# Mutating a nanobody against a bacterial nucleotidyltransferase

The target is a bacterial nucleotidyltransferase, or possibly one domain of it, with this sequence: MMTQRTIVAALNGKRAYMHEQFGVKKLALFGSFAAGTAGKSSDVDLIIEFDRPIGLKFMRLAEYLEKLLGRKVDVLTPDGLKGIRTKTAADSIRKGLKYV

The binder is a 125-residue nanobody, which starts as: EVQLVESGGGVVQPGGSLRLSCAASGFTLGYNPMYWYRQAAGIERELIASIDPSGYPDYVDSVKGRFTISRDNSENTMYLQMNSLRAEDTGLYYCAKMGGGFGDDRDRPGDLFYWGQGTLVTVSS

Co-folded model of the target and the binder:
Amino acid sequence: MMTQRTIVAALNGKRAYMHEQFGVKKLALFGSFAAGTAGKSSDVDLIIEFDRPIGLKFMRLAEYLEKLLGRKVDVLTPDGLKGIRTKTAADSIRKGLKYV
Amino acid sequence: EVQLVESGGGVVQPGGSLRLSCAASGFTLGYNPMYWYRQAAGIERELIASIDPSGYPDYVDSVKGRFTISRDNSENTMYLQMNSLRAEDTGLYYCAKMGGGFGDDRDRPGDLFYWGQGTLVTVSS
Repeated sequence: MMTQRTIVAALNGKRAYMHEQFGVKKLALFGSFAAGTAGKSSDVDLIIEFDRPIGLKFMRLAEYLEKLLGRKVDVLTPDGLKGIRTKTAADSIRKGLKYV
Repeated sequence: EVQLVESGGGVVQPGGSLRLSCAASGFTLGYNPMYWYRQAAGIERELIASIDPSGYPDYVDSVKGRFTISRDNSENTMYLQMNSLRAEDTGLYYCAKMGGGFGDDRDRPGDLFYWGQGTLVTVSS
């Protein structure tokens, strides 16, 4: 079963690769894994900041992350966080971030 | 709740044009990377175009130069202008949003994207 610690270790082990191939600059967990409430079927919720536009490569990154982590991922960007219209939800995400 | 509603599909002759729309609700479209996919019968969905929050477009080679992705942030709507249509462009066209439904929307297990219902484009003589 994946835990917060195992997810963080897996992501950190691939930071250079993700930066080189996909432009990943910053990476943080949110949601149930960041809060310690994840169950067996929980998706991994990630905020990813990029140092360049990656266009269609975003799909390749998402597939790569699912393979690396062995479960579905939900990816948000810092701009996407600004687009969450419920202020309480956006504040909860910001408050609960676990940077990798 | 995140919702995406595609429209603008129809029947056209080869060489014709169509403009597809993707009306978004439950999130601010202009803050998200947004995508167009299409699906021909018996084939997996194909990613064809993207637009990021800065307005940077990207396309697969098969549609580059013929299709233009755009958006109107004041209407919270994304568009796909399709010109010089070919028979192989026939299919169901979907707009898609990657993730970001936390707190505002129901979780949606499955693929990495939230999807609309699709709009059918038929290119036939």

The site on the target includes a hydrophobic helical patch (Leu56, Phe58, Met59, Ala62), a strand from Val73 to Leu76 preceded by Lys72, and a stretch of helix and loop from Asp79 to Thr86. Numbering is sequential along each chain and follows no antibody scheme.

Every structure here is predicted, and every effect comes from comparing computed interfaces, with nothing measured. Each step mutates the incumbent, the best binder so far, within its three recognition loops, CDR1, CDR2 and CDR3.

## Step 1: Tryptophan in place of Tyr31, aspartate in place of Pro33

In the prediction, these CDR1 mutations appear to compromise binding. Tyr31 lies against target Asp79, Lys82 and Gly83 and shares a backbone hydrogen bond with target Gly80, while Pro33 grazes target Thr77. The variant cannot be placed reliably, so crowding by the larger ring is only one possible cause. The starting design remains the incumbent.

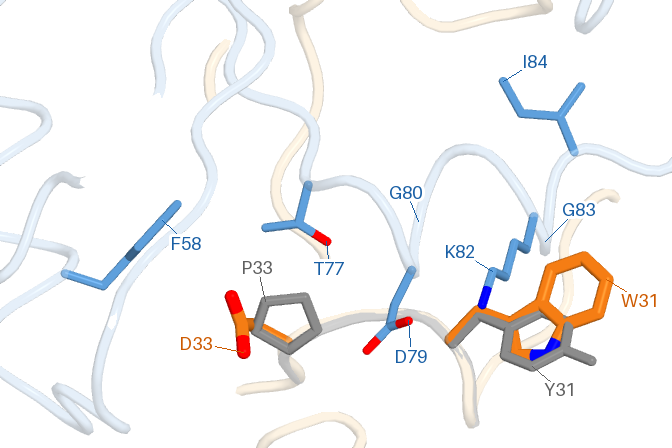
Tryptophan in place of Tyr31 and aspartate in place of Pro33 (old gray, new orange), overlaid on the earlier pose with target Thr77, Asp79 and Lys82 (blue). Here and below, any dashes link polar atoms that lie close in one sampled model; only those that persist from model to model count as bonds in the text.

## Step 2: Asparagine in place of Tyr31, methionine in place of Phe102

For this pair, the predicted binding verdict is unfavorable. Two aromatic rings go at once: that of Tyr31, and that of CDR3's Phe102, which rests on target Phe30 and Ile93. Lost packing surface may be the cost, but the new pose is too uncertain to tell.

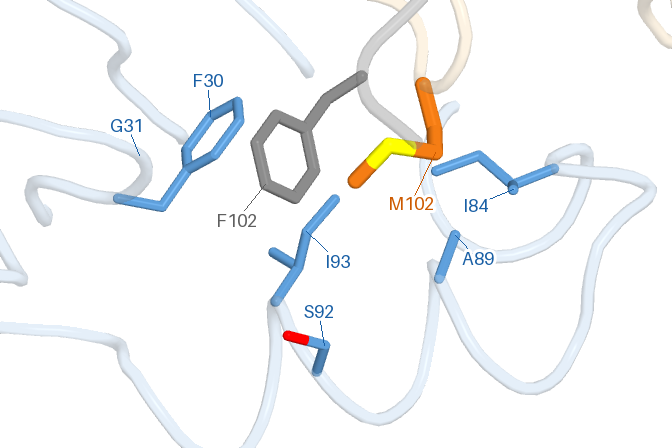
Methionine in place of Phe102, near target Phe30, Ile84 and Ile93.

## Step 3: Tyrosine in place of Asp58, serine in place of Gly99

With these two alterations, the binder's modelled grip loosens. In CDR2, Asp58 sits against target Gly55 and Leu56 and hydrogen-bonds to the latter's backbone. In CDR3, Gly99 only brushes target Asp74. A bulky tyrosine would probably struggle to reproduce the short carboxylate's bond, though no dependable structure confirms this.

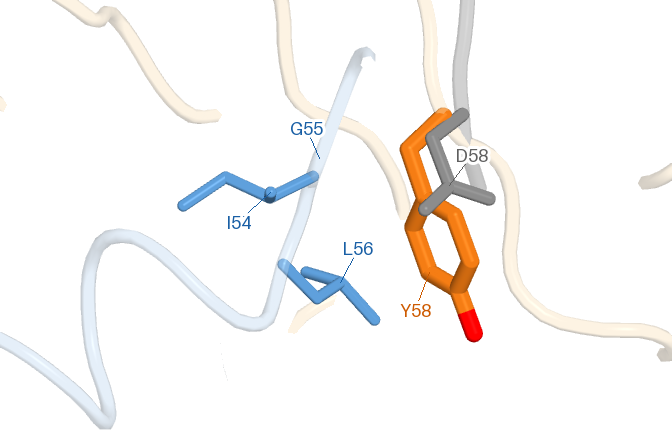
Tyrosine in place of Asp58, beside target Ile54, Gly55 and Leu56.

## Step 4: Arginine in place of Tyr31, aspartate in place of Gly110

This variant's predicted affinity is lower than the incumbent's. It trades the Tyr31 ring for a flexible cation and adds an acid in CDR3, where the Gly110 backbone hydrogen-bonds to target Lys72. Its placement is unresolved, and neither mutation can be singled out.

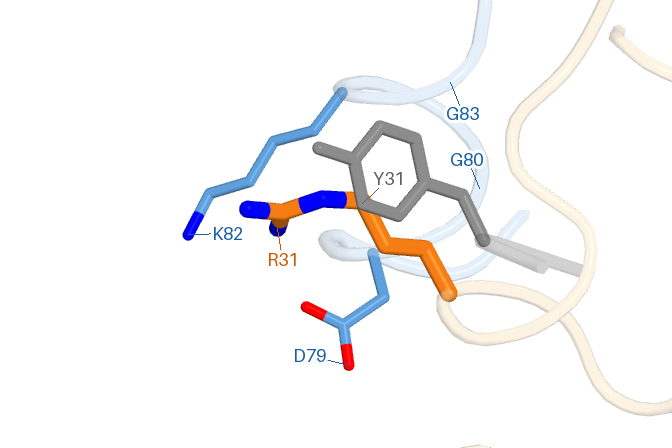
Arginine in place of Tyr31, with target Asp79, Gly80, Lys82 and Gly83.

## Step 5: Asparagine in place of Gly99, leucine in place of Phe113

The binder bearing these CDR3 mutations is predicted to engage the target more tightly than the incumbent does. Leu113 packs against target Met59 as the phenylalanine did, and Asn99 lightly touches target Val75 as well as Asp74. Over in CDR2, Ser50 gains a hydrogen bond to the target's Leu56 backbone, and binder Tyr56 settles against target Gly55.

The local changes are modest, so the benefit may come from how the whole binder sits. Both mutations are carried forward and share the credit.

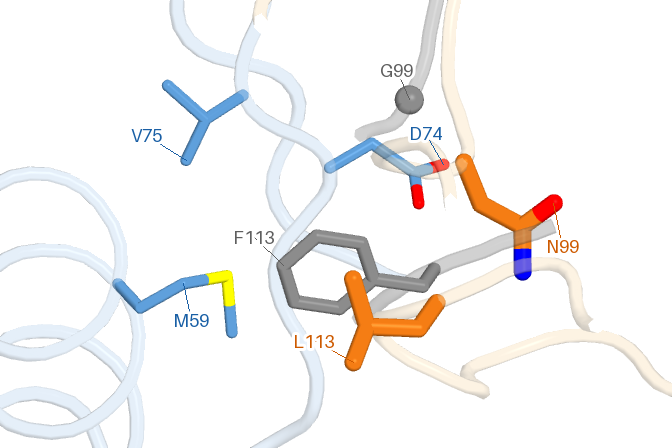
Leucine in place of Phe113 and asparagine in place of Gly99, with target Met59, Asp74 and Val75.

## Step 6: Aspartate in place of Thr28

By the computation, this CDR1 mutation appears to boost binding greatly. Thr28 merely skims target Gly83, whereas Asp28 forms a salt bridge with target Arg85. The backbone of neighboring binder Phe27 also gains a hydrogen bond to that arginine. The likely lesson is that a nearly idle position becomes useful when its charge complements a nearby target residue. Asp28 joins the incumbent.

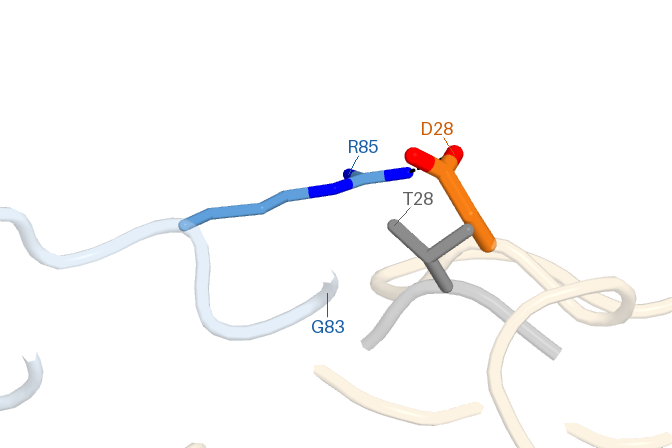
Aspartate in place of Thr28, with target Gly83 and Arg85.

## Step 7: Tyrosine in place of Phe27, leucine in place of Tyr31

For these CDR1 mutations, the computed binding verdict is strongly unfavorable. Position 27 loses its backbone bond to target Arg85. Leu31 meets target Gly83 and Ile84, giving up the tyrosine's contacts with Asp79, Gly80 and Lys82. Framework Leu47 also parts from target Met59. Binder Pro53 and Phe102 find new packing, apparently too little to compensate.

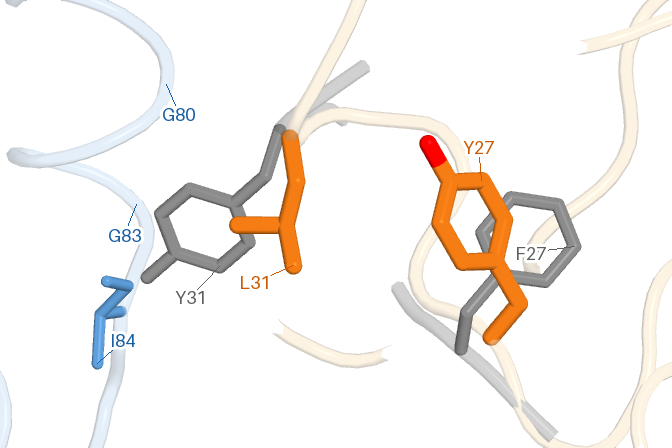
Leucine in place of Tyr31 and tyrosine in place of Phe27, with the old binder overlaid on the new pose near target Gly80, Gly83 and Ile84.

## Step 8: Leucine in place of Pro53

This alteration to CDR2 loosens the binder's predicted grip sharply. Leucine still touches target Asp79, as proline did, but binder Tyr31 loses both its packing there and its backbone bond to target Gly80. The compact, rigid proline may be what lets CDR1 seat alongside it.

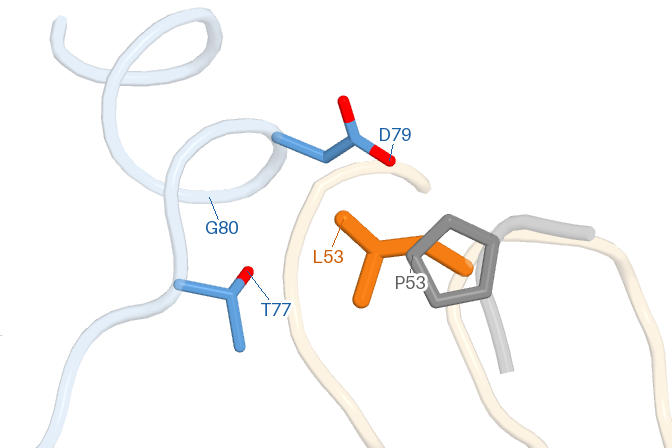
Leucine in place of binder Pro53, near target Thr77, Asp79 and Gly80.

## Step 9: Isoleucine in place of Tyr35, lysine in place of Ser50

Computed affinity for this variant is far lower than the incumbent's. Tyr35 in CDR1 leans on target Met59, and Ser50 in this incumbent just reaches target Gly55 and Leu56. No trustworthy pose emerges. Losing the ring and pushing a long, charged side chain toward a hydrophobic patch are both plausible costs.

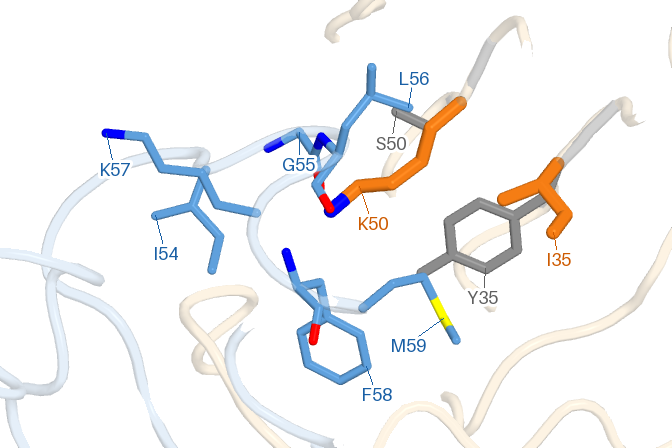
Lysine in place of Ser50 and isoleucine in place of Tyr35, overlaid on the earlier pose with target Gly55, Leu56 and Met59.

## Step 10: Threonine in place of Tyr59, isoleucine in place of Leu112

The binder carrying this pair is expected to engage less tightly than the incumbent. CDR2 position 59 grazes target Leu56 either way, and CDR3 position 112 still meets target Met59 and Ala62. The cost may be indirect: binder Phe27 loses its bond to target Arg85 and binder Met98 leaves target Met59, although Phe102 picks up target Ile84.

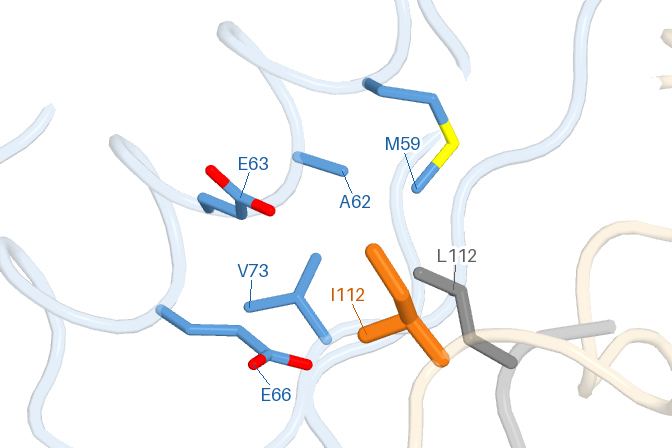
Isoleucine in place of Leu112, with target Met59, Ala62, Glu63 and Glu66.

## Step 11: Lysine in place of Tyr35, phenylalanine in place of Gly110

As modelled, these mutations appear to compromise binding severely. A charge replaces the ring lying on target Met59, and a large ring replaces a glycine that now only brushes target Lys72. Either could disturb the fit, but the variant's contacts cannot be read with confidence.

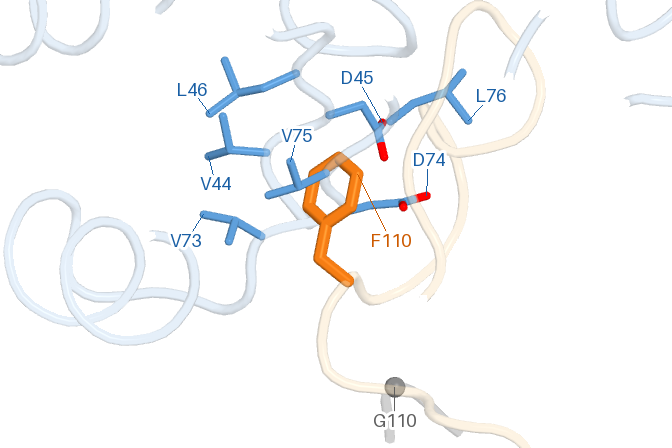
Phenylalanine in place of Gly110, overlaid on the earlier pose near target Asp45, Val73, Asp74 and Val75.

## Step 12: Asparagine in place of Tyr59

Looking at this CDR2 mutation, the predicted binding verdict is unfavorable. Both side chains make only glancing contact with target Leu56. Binder Val60 gains packing on target Leu56, and Phe102 on target Ile84, but Met98 again leaves target Met59. That loss accompanies both replacements of Tyr59, hinting that the tyrosine supports the interface indirectly.

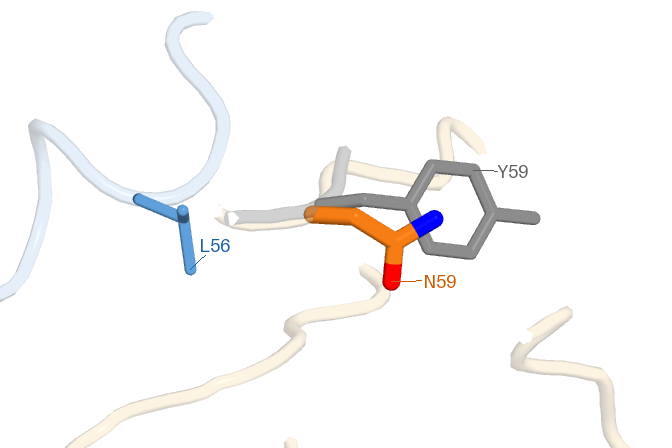
Asparagine in place of Tyr59, beside target Leu56.

## Step 13: Glutamine in place of Gly110

Against the incumbent, this variant has lower predicted affinity. Where glycine hardly touches target Lys72, Gln110 packs against it and makes a backbone hydrogen bond to it. These contacts do not explain the result, a reminder that added contact need not improve a design.

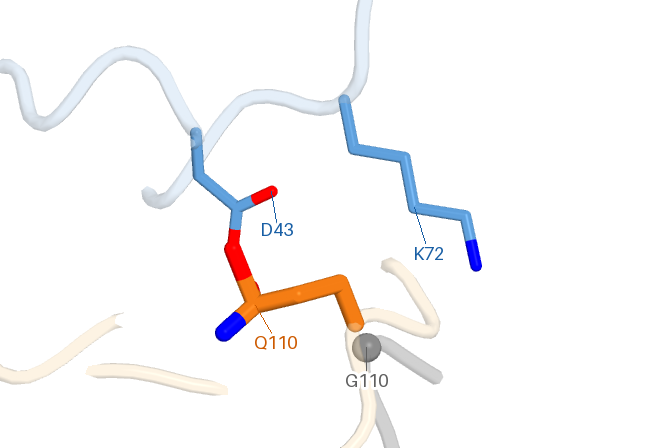
Glutamine in place of Gly110, with target Asp43 and Lys72.

## Step 14: Glutamine in place of Phe27, tyrosine in place of Gly110

With both mutations, the binder is predicted to engage far less tightly than the incumbent. Beforehand, the Phe27 backbone bonds to target Arg85 and Gly110 lies by target Lys72. Afterward, there is no reliable pose. Removing a ring from CDR1 or adding one to CDR3 could change either loop's shape.

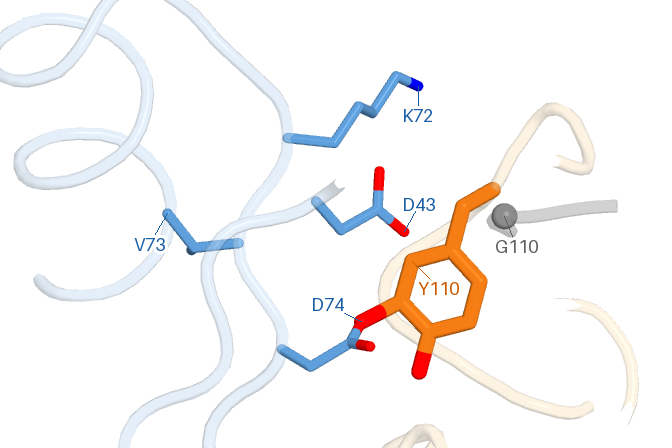
Tyrosine in place of Gly110, near target Asp43, Lys72 and Asp74.

## Step 15: Asparagine in place of Ser50

This single alteration greatly weakens the modelled grip. Asn50 presses on target Gly55 and Leu56, which serine only grazes, while binder Tyr56 loses its packing against Gly55. The larger side chain may wedge CDR2 out of position, an idea consistent with the lysine variant in step 9.

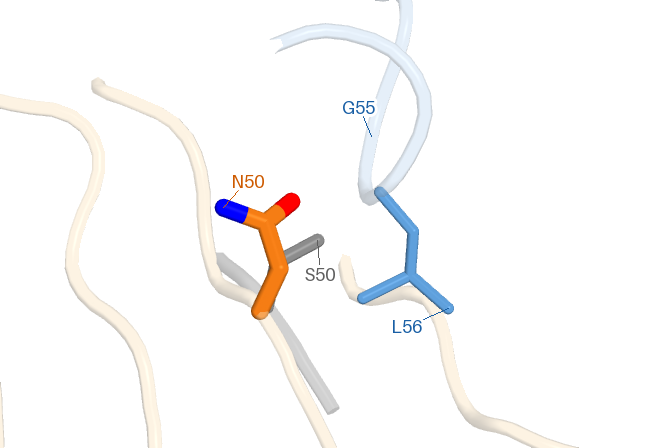
Asparagine in place of Ser50, with target Gly55 and Leu56.

## Step 16: Arginine in place of Gly110

In the prediction, this mutation appears to be neutral for binding. Arg110 turns a faint contact with target Lys72 into a backbone hydrogen bond and forms a salt bridge with target Asp74. Binder Asp111 also pairs with Lys72. These charge pairs may just offset a cost of replacing glycine, which would fit glutamine's poorer showing. The incumbent keeps Gly110.

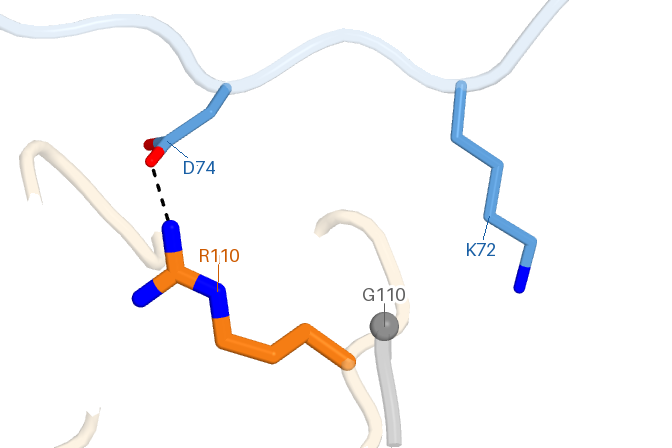
Arginine in place of Gly110, with target Lys72 and Asp74.

## Step 17: Tyrosine in place of Asn32, isoleucine in place of Leu113

For this pair, the computed binding verdict is favorable. Asn32 in CDR1 has no consistent partner, whereas Tyr32 lies against target Gly80 and hydrogen-bonds to its backbone. Ile113 keeps the contact with target Met59. Elsewhere, Ser50 gains packing on target Leu56 and Met98 on target Val75, while Phe27 loses its bond to target Arg85 and Leu112 leaves target Met59.

Glycine leaves its backbone accessible to a flat ring, so the tyrosine is an appealing explanation, but it is never tested alone. Both mutations are carried forward.

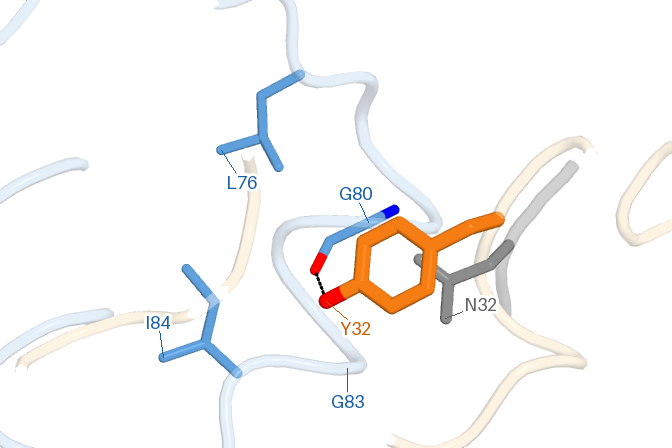
Tyrosine in place of Asn32, with target Leu76, Gly80, Gly83 and Ile84.

## Step 18: Lysine in place of Tyr31, tyrosine in place of Ser50

Altered in these two places, the binder has a much looser predicted grip. The mutations remove the ring spanning target Asp79, Lys82 and Gly83, along with the serine that now packs on target Leu56 and bonds to its backbone. The new arrangement is uncertain, though the outcome agrees with earlier changes at both positions.

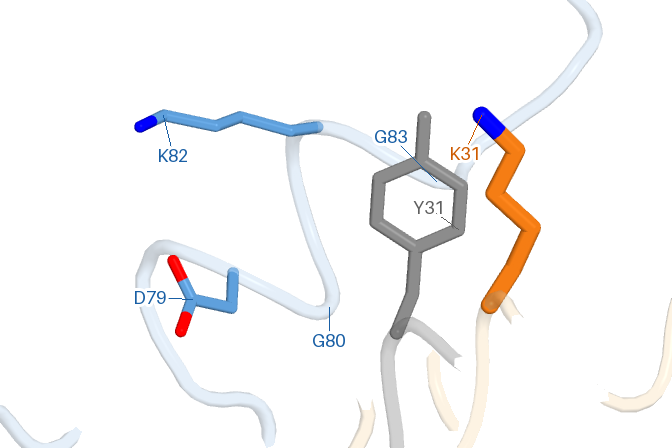
Lysine in place of Tyr31, with target Asp79, Gly80, Lys82 and Gly83.

## Step 19: Asparagine in place of Asp58, alanine in place of Gly100

This variant's expected affinity is far below the incumbent's. Asp58 bonds to the target's Leu56 backbone, and the backbone of CDR3's Gly100 bonds to target Asp74. An amide is a weaker acceptor than a carboxylate, and alanine restricts backbone angles, so either bond could suffer. Without a credible pose, both ideas remain conjecture.

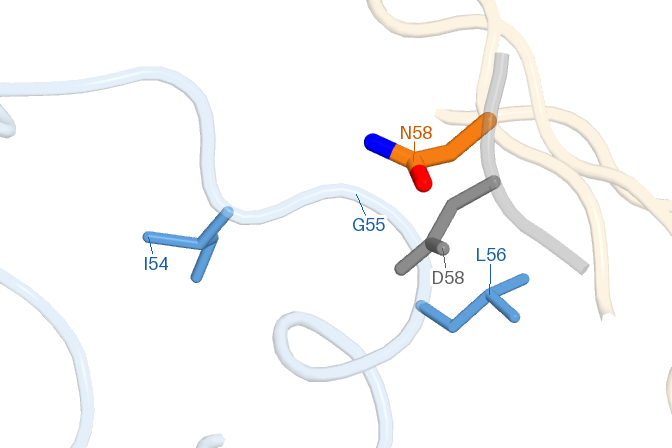
Asparagine in place of Asp58, beside target Ile54, Gly55 and Leu56.

## The resulting design and what the target favors

The best design is the incumbent from step 17, which has a confidently modelled interface and is predicted to bind far better than the start. It carries aspartate in place of Thr28, tyrosine in place of Asn32, asparagine in place of Gly99 and isoleucine in place of Phe113.

Its sequence is: EVQLVESGGGVVQPGGSLRLSCAASGFDLGYYPMYWYRQAAGIERELIASIDPSGYPDYVDSVKGRFTISRDNSENTMYLQMNSLRAEDTGLYYCAKMNGGFGDDRDRPGDLIYWGQGTLVTVSS

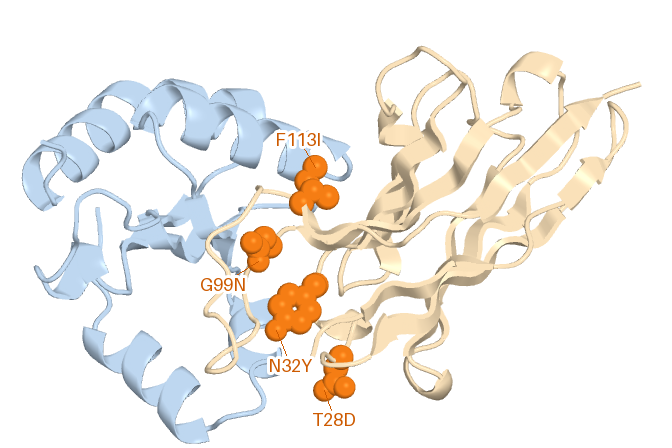
The final complex, with the target pale blue, the binder pale orange and side chains that differ from the start as orange spheres.

In CDR1, the predictions favor an acid at position 28 facing target Arg85, the only gain traced to a single mutation. They also favor tyrosines at 31 and 32 around target Gly80, although that evidence comes from paired mutations.

In CDR2, they favor a small serine at 50 and an aspartate at 58, both bonding to the target's Leu56 backbone. Binder Pro53 and Tyr59 are worth keeping, apparently for the contacts they support elsewhere.

Over the target's helical patch, the favored design places hydrophobic side chains: binder Pro33, Tyr35, Leu47, Met98, Leu112 and Ile113. Its CDR3 adds polar contacts, with Gly100 bonding to target Asp74, Asp104 to target Thr86, and Gly110 and Asp111 to target Lys72.

The predictions discourage enlarging binder Ser50, and every pair that replaces Phe27, Tyr31, Tyr35 or Asp58 fares worse. Nothing tried at position 110 beats glycine, and only arginine matches it. A new contact is best judged together with what it displaces across the rest of the interface.